# Mutating a minibinder against a HIT domain-containing protein

The target is a HIT domain-containing protein from the Microgenomates group.

Target sequence: MDDCVFCRVVKGEEKAEIIRKTENFIVFKDINPQAAIHFLIVPTSHIKDITEIKDELWKEIKDVSVLLAREKSLKGFKLIHNAGDAAAIPHMQVHFLGDVTPERAT

Starting minibinder: MSREEVLRDFLRRNPGLSTNVQQALYYLLAFVRQQRRELRERNRGASEEEKRRNEEEYERRIERVIRRNASSEGTRRVFEELFEEFKRRQ

All structures and binding effects here are computed rather than measured, so they may be mistaken.

## A24R

Problem: What happens when Ala24, in the binder's second helix, becomes arginine?

Solution: A24R is predicted to weaken binding greatly. Ala24 rests against the target's Ile89, and a long, charged side chain probably fits poorly there. The mutant cannot be placed reliably on the target, so its contacts are unknown. The starting design remains the running best.

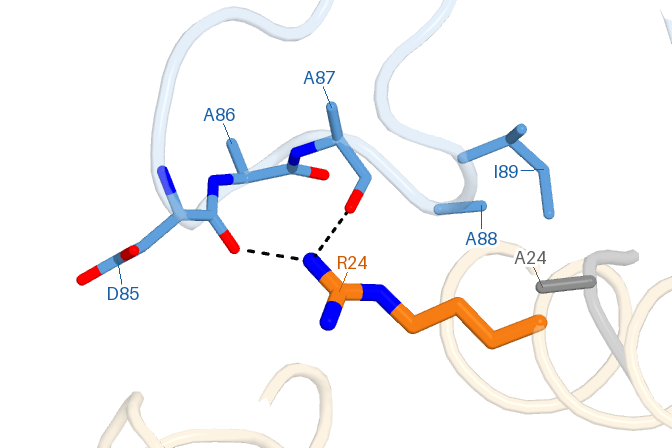
A24R, with the old side chain in gray, the new one in orange, and target residues Asp85 through Ile89 in blue. Each close-up shows one of several predicted models, with close polar atoms joined by dashes; the description keeps to bonds found in a majority of the models.

## Y27I

Problem: How does isoleucine compare with Tyr27 in the same helix?

Solution: Y27I is expected to be a weaker binder, so tyrosine stays. Tyr27 lies against a hydrophobic patch formed by the target's Val5, Phe6, Phe28, Ile31 and Leu40. Isoleucine may be too short to cover it, although the mutant's position on the target is uncertain.

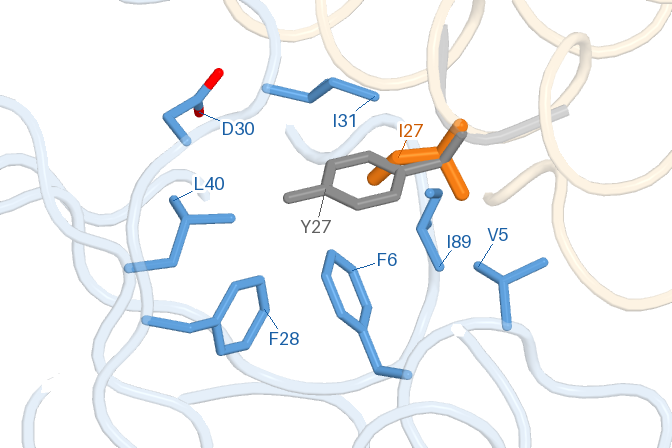
Y27I among target residues including Val5, Phe6, Phe28, Ile31 and Leu40.

## A30R

Problem: Farther along the second helix, Ala30 becomes arginine. What is the effect?

Solution: A30R comes out far ahead in the prediction and becomes the running best. Alanine only grazes the target's Glu14 and Ile31. Arginine forms a salt bridge with Glu14, hydrogen-bonds to the backbone of the target's Lys15, and lies along Lys15 and Ile31. A polar side chain may suit this partly charged surface. The gain comes even though binder Tyr27 loses touch with target Leu40.

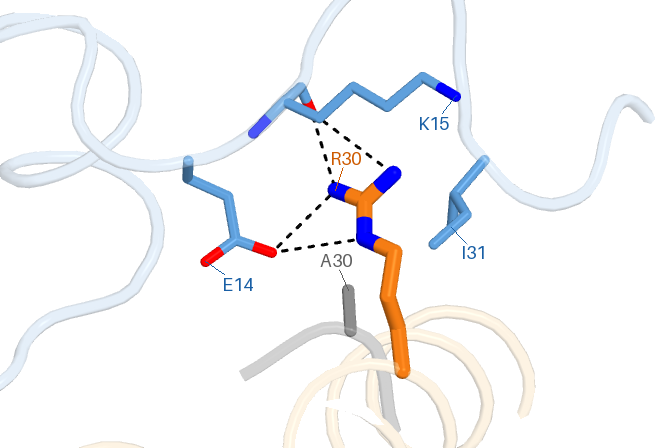
A30R beside the target's Glu14, Lys15 and Ile31.

## A24I

Problem: With Arg30 in place, how does the binder respond to isoleucine at position 24?

Solution: Predicted binding is much weaker with A24I, and alanine is kept. Isoleucine retains the contact with target Ile89 and also reaches Ala88, but binder Ser71 loses its backbone hydrogen bond to Ala88. Together with A24R, this suggests that the target loop leaves room only for a small residue.

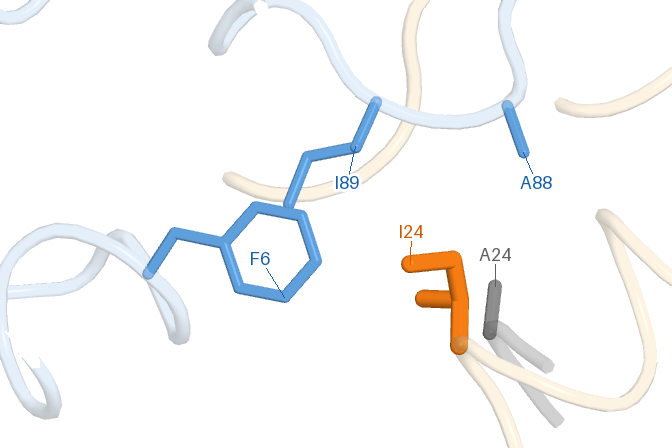
A24I with the target's Phe6, Ala88 and Ile89.

## Q23H

Problem: What follows from replacing Gln23, in the binder's second helix, with histidine?

Solution: Q23H is predicted to be strongly deleterious and is dropped. Gln23 sits against the target's Asp30 and hydrogen-bonds to both Asp30 and Gln93. A rigid ring may be unable to reproduce the geometry of the flexible amide, but there is no dependable model of the bound mutant to confirm this.

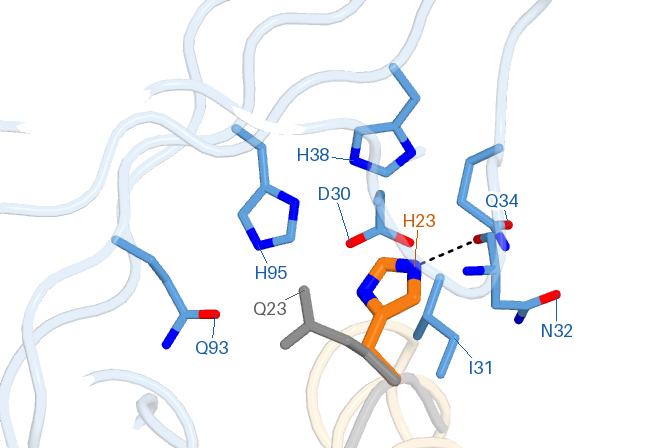
Q23H amid target residues including Asp30, Gln93 and His95.

## R68K

Problem: In the binder's third helix, Arg68 becomes lysine. How does the mutant fare?

Solution: R68K is predicted to be about neutral, and the running best keeps arginine. Arg68 forms a salt bridge with the target's Asp2 and touches Asp3 and Cys4, whereas lysine touches only Asp3. Keeping a positive charge near this acidic stretch may be enough.

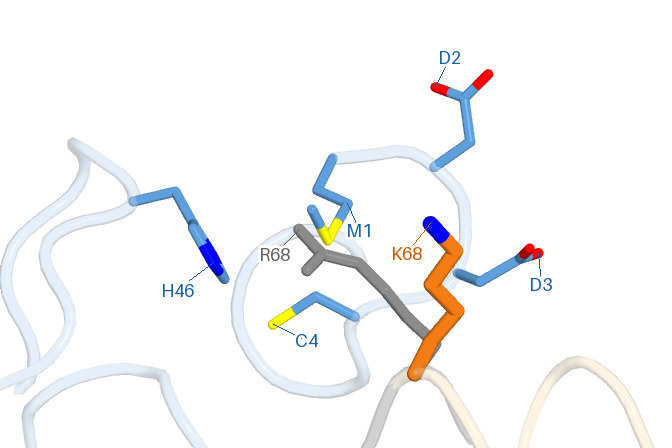
R68K near the target's Asp2, Asp3, Cys4 and His46.

## S71A

Problem: Ser71 lies in the loop after the binder's third helix. What does alanine do here?

Solution: S71A is predicted to strengthen binding and joins A30R in the running best. Both residues nestle against the target's Ala87, Ala88 and Pro90 and make a backbone-to-backbone hydrogen bond with Ala88. Alanine gives up the bond from serine's hydroxyl to that backbone. Burying a hydroxyl carries a cost, so a methyl group plausibly suits these nonpolar neighbors better.

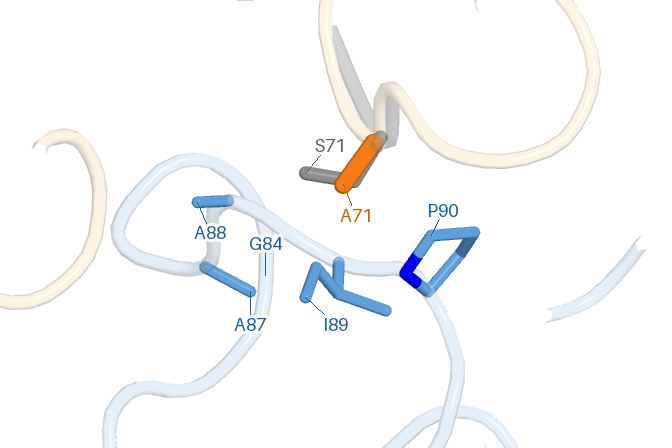
S71A against the target's Ala87, Ala88, Ile89 and Pro90.

## R30N

Problem: What is the result of exchanging the binder's Arg30 for asparagine?

Solution: Predicted binding is essentially unchanged by R30N, so Arg30 stays. Asparagine merely brushes the target's Glu14 and Ile31, without the salt bridge to Glu14 or the hydrogen bond to Lys15. Those bonds therefore seem dispensable. The contacts do not explain why asparagine matches arginine when alanine does not.

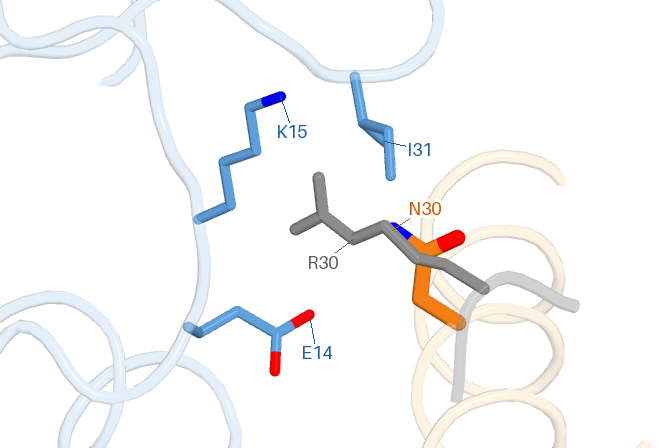
R30N alongside target residues Glu14, Lys15 and Ile31.

## Q23L

Problem: How does leucine perform in place of the binder's Gln23?

Solution: Q23L falls far behind in the prediction and is set aside. Leucine touches the target's Asp30, Ile31 and Leu40 but cannot hydrogen-bond to Asp30 or Gln93. Contacts also shift elsewhere: target Ala88, for example, meets binder Asn20 and loses its packing with Ala71. The added nonpolar contact apparently cannot replace glutamine's hydrogen bonds.

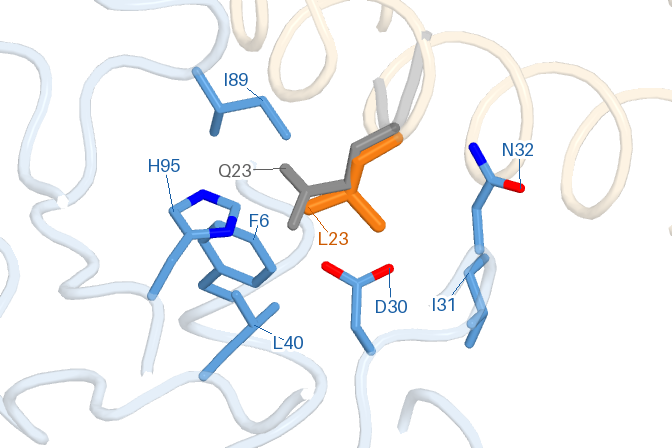
Q23L with target residues including Asp30, Ile31 and Leu40.

## A70Y

Problem: The binder's loop residue Ala70 becomes tyrosine. What changes?

Solution: A70Y is expected to be a much weaker binder and is not kept. Neither residue does more than skim the target's Ala88 and Pro90. Nearby, however, binder Arg68, Asn69 and Ala71 lose their packing against target Asp3, Val5 and Ala88, respectively. The bulky ring may disturb how this whole segment sits.

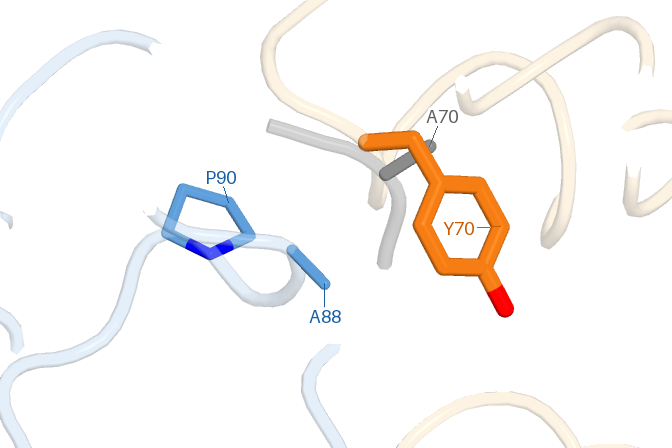
A70Y near the target's Ala88 and Pro90.

## N69L

Problem: What happens when leucine replaces Asn69 in the binder's third helix?

Solution: N69L is predicted to weaken binding, so asparagine remains. Asn69 hydrogen-bonds to the backbone of the target's Asp3 and Val5, which leucine's side chain cannot do. Leucine meets target Ile89 instead, and binder Ala71 loses its contacts with target Ala87 and Ala88, including the backbone hydrogen bond. These losses seem to outweigh a new contact between binder Phe31 and target Arg8.

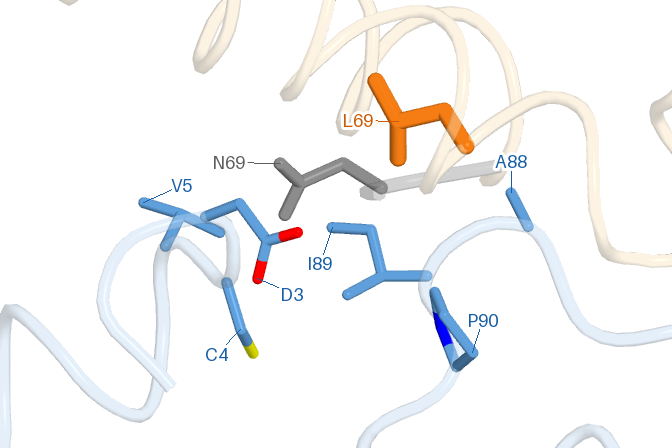
N69L with target residues including Asp3, Val5, Ala88 and Ile89.

## Q23I

Problem: How does the binder fare with isoleucine at position 23?

Solution: Q23I makes predicted binding far weaker, and glutamine is retained. Isoleucine still touches the target's Asp30, but the hydrogen bonds to Asp30 and Gln93 disappear. Binder Asn20 and Ser72 gain contacts with target Ala88 and Asp85, while binder Val65 parts from target Asp3. Taken with histidine and leucine, this points to a need for glutamine's particular reach and polarity.

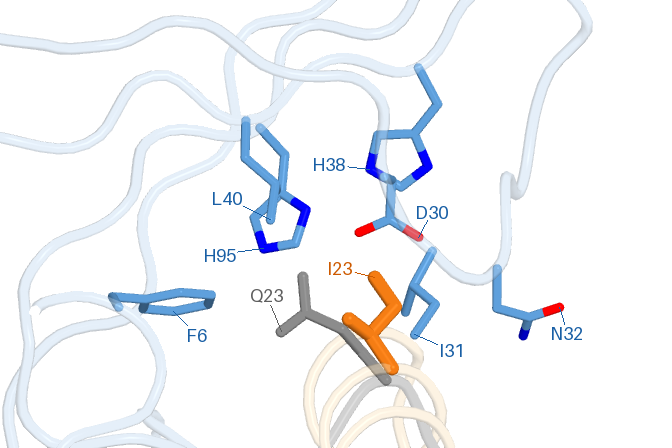
Q23I among target residues including Asp30, Ile31 and Asn32.

## R30Y

Problem: What is the effect of tyrosine in place of the binder's Arg30?

Solution: R30Y comes out behind in the prediction, leaving the running best unchanged. Tyrosine leans on the target's Ile31 but loses arginine's interactions with Glu14 and Lys15. Since asparagine forgoes the same bonds without penalty, the large ring itself may be a poor fit.

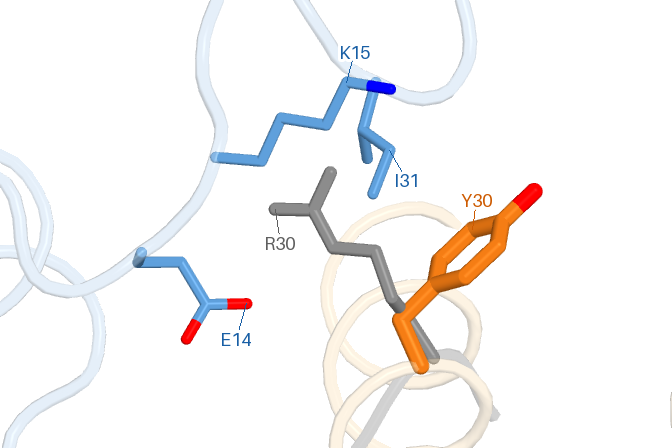
R30Y next to the target's Glu14, Lys15 and Ile31.

## R30D

Problem: How does aspartate compare with arginine at the same position?

Solution: R30D is predicted to be deleterious and is not carried forward. Aspartate keeps contact with the target's Ile31 but puts a negative charge close to Glu14, arginine's former salt-bridge partner. Asparagine is similar in size, uncharged and tolerated, which makes repulsion the likely cause.

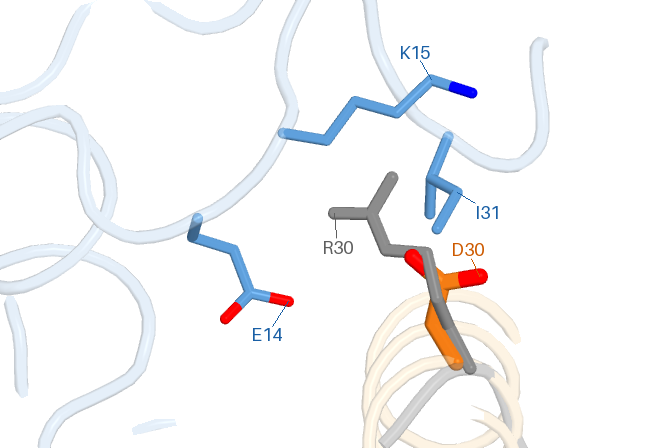
R30D with target residues Glu14, Lys15 and Ile31.

## T75V

Problem: In the binder's fourth helix, Thr75 becomes valine. What follows?

Solution: T75V is expected to be a stronger binder and becomes the running best. Both residues touch the target's Ala88, but valine has a methyl group in place of the hydroxyl, probably a better match for this nonpolar loop. Binder Arg68 also gains contact with target Cys4, and binder Ala71 with target Ile89.

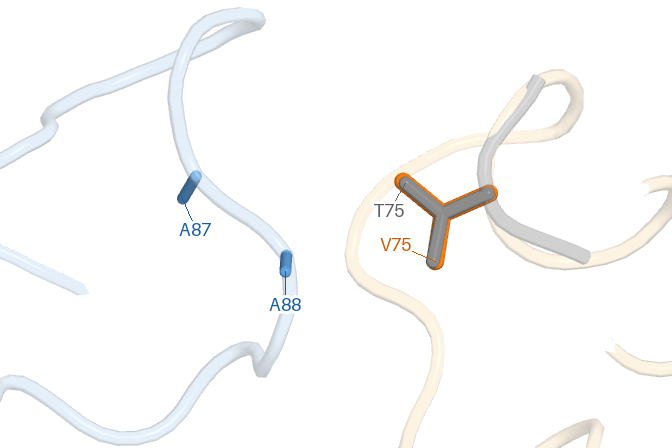
T75V beside the target's Ala87 and Ala88.

## N69E

Problem: What does glutamate do in place of the binder's Asn69?

Solution: N69E is predicted to weaken binding sharply and is discarded. Glutamate hydrogen-bonds to the target backbone at Cys4 instead of Asp3 and Val5. Binder Arg64 and Val65 both lose contact with target Asp3, and Arg64's salt bridge goes too. A longer, negative side chain may unsettle this acidic stretch of the target.

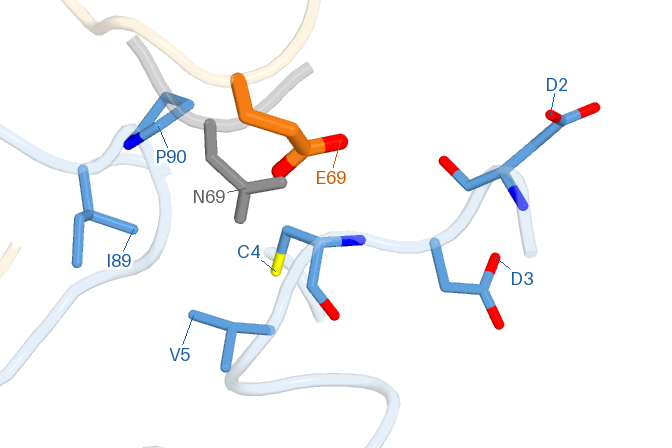
N69E near target residues including Asp2, Asp3, Cys4 and Val5.

## What the predictions favor

The best design overall carries A30R, S71A and T75V. Its predicted binding is much stronger than that of the starting design, and its interface is modelled with confidence.

Final sequence: MSREEVLRDFLRRNPGLSTNVQQALYYLLRFVRQQRRELRERNRGASEEEKRRNEEEYERRIERVIRRNAASEGVRRVFEELFEEFKRRQ

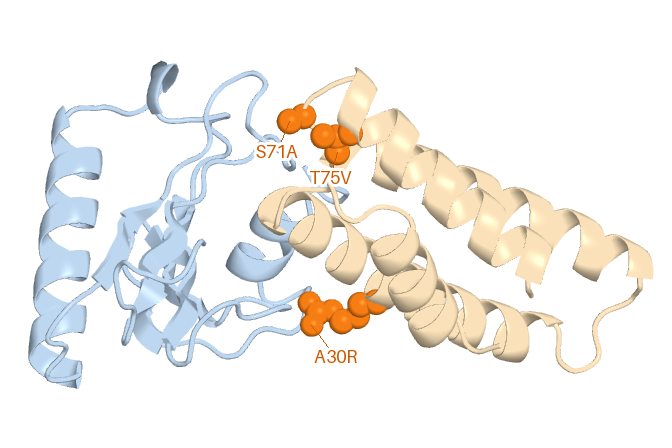
The final complex, with the target in pale blue, the binder in pale orange, and the side chains changed by A30R, S71A and T75V as orange spheres.

On the binder's second helix, the predictions favor glutamine at 23 to hydrogen-bond with target Asp30 and Gln93, a small residue at 24 against target Ile89, and tyrosine at 27 across target Val5, Phe6 and Ile31. At binder position 30, near target Glu14, they prefer arginine or asparagine to alanine, tyrosine or aspartate.

On the third helix, they favor asparagine at 69 to bond with the target's backbone, and accept either arginine or lysine at 68. Facing the target's loop from Ala87 to Pro90, they prefer small nonpolar side chains: alanine at 71 and valine at 75.

The changes to avoid, by these predictions, are added bulk at binder positions 24 and 70, negative charge at 30 and 69, and trading the amides at 23 and 69 for hydrophobic contact.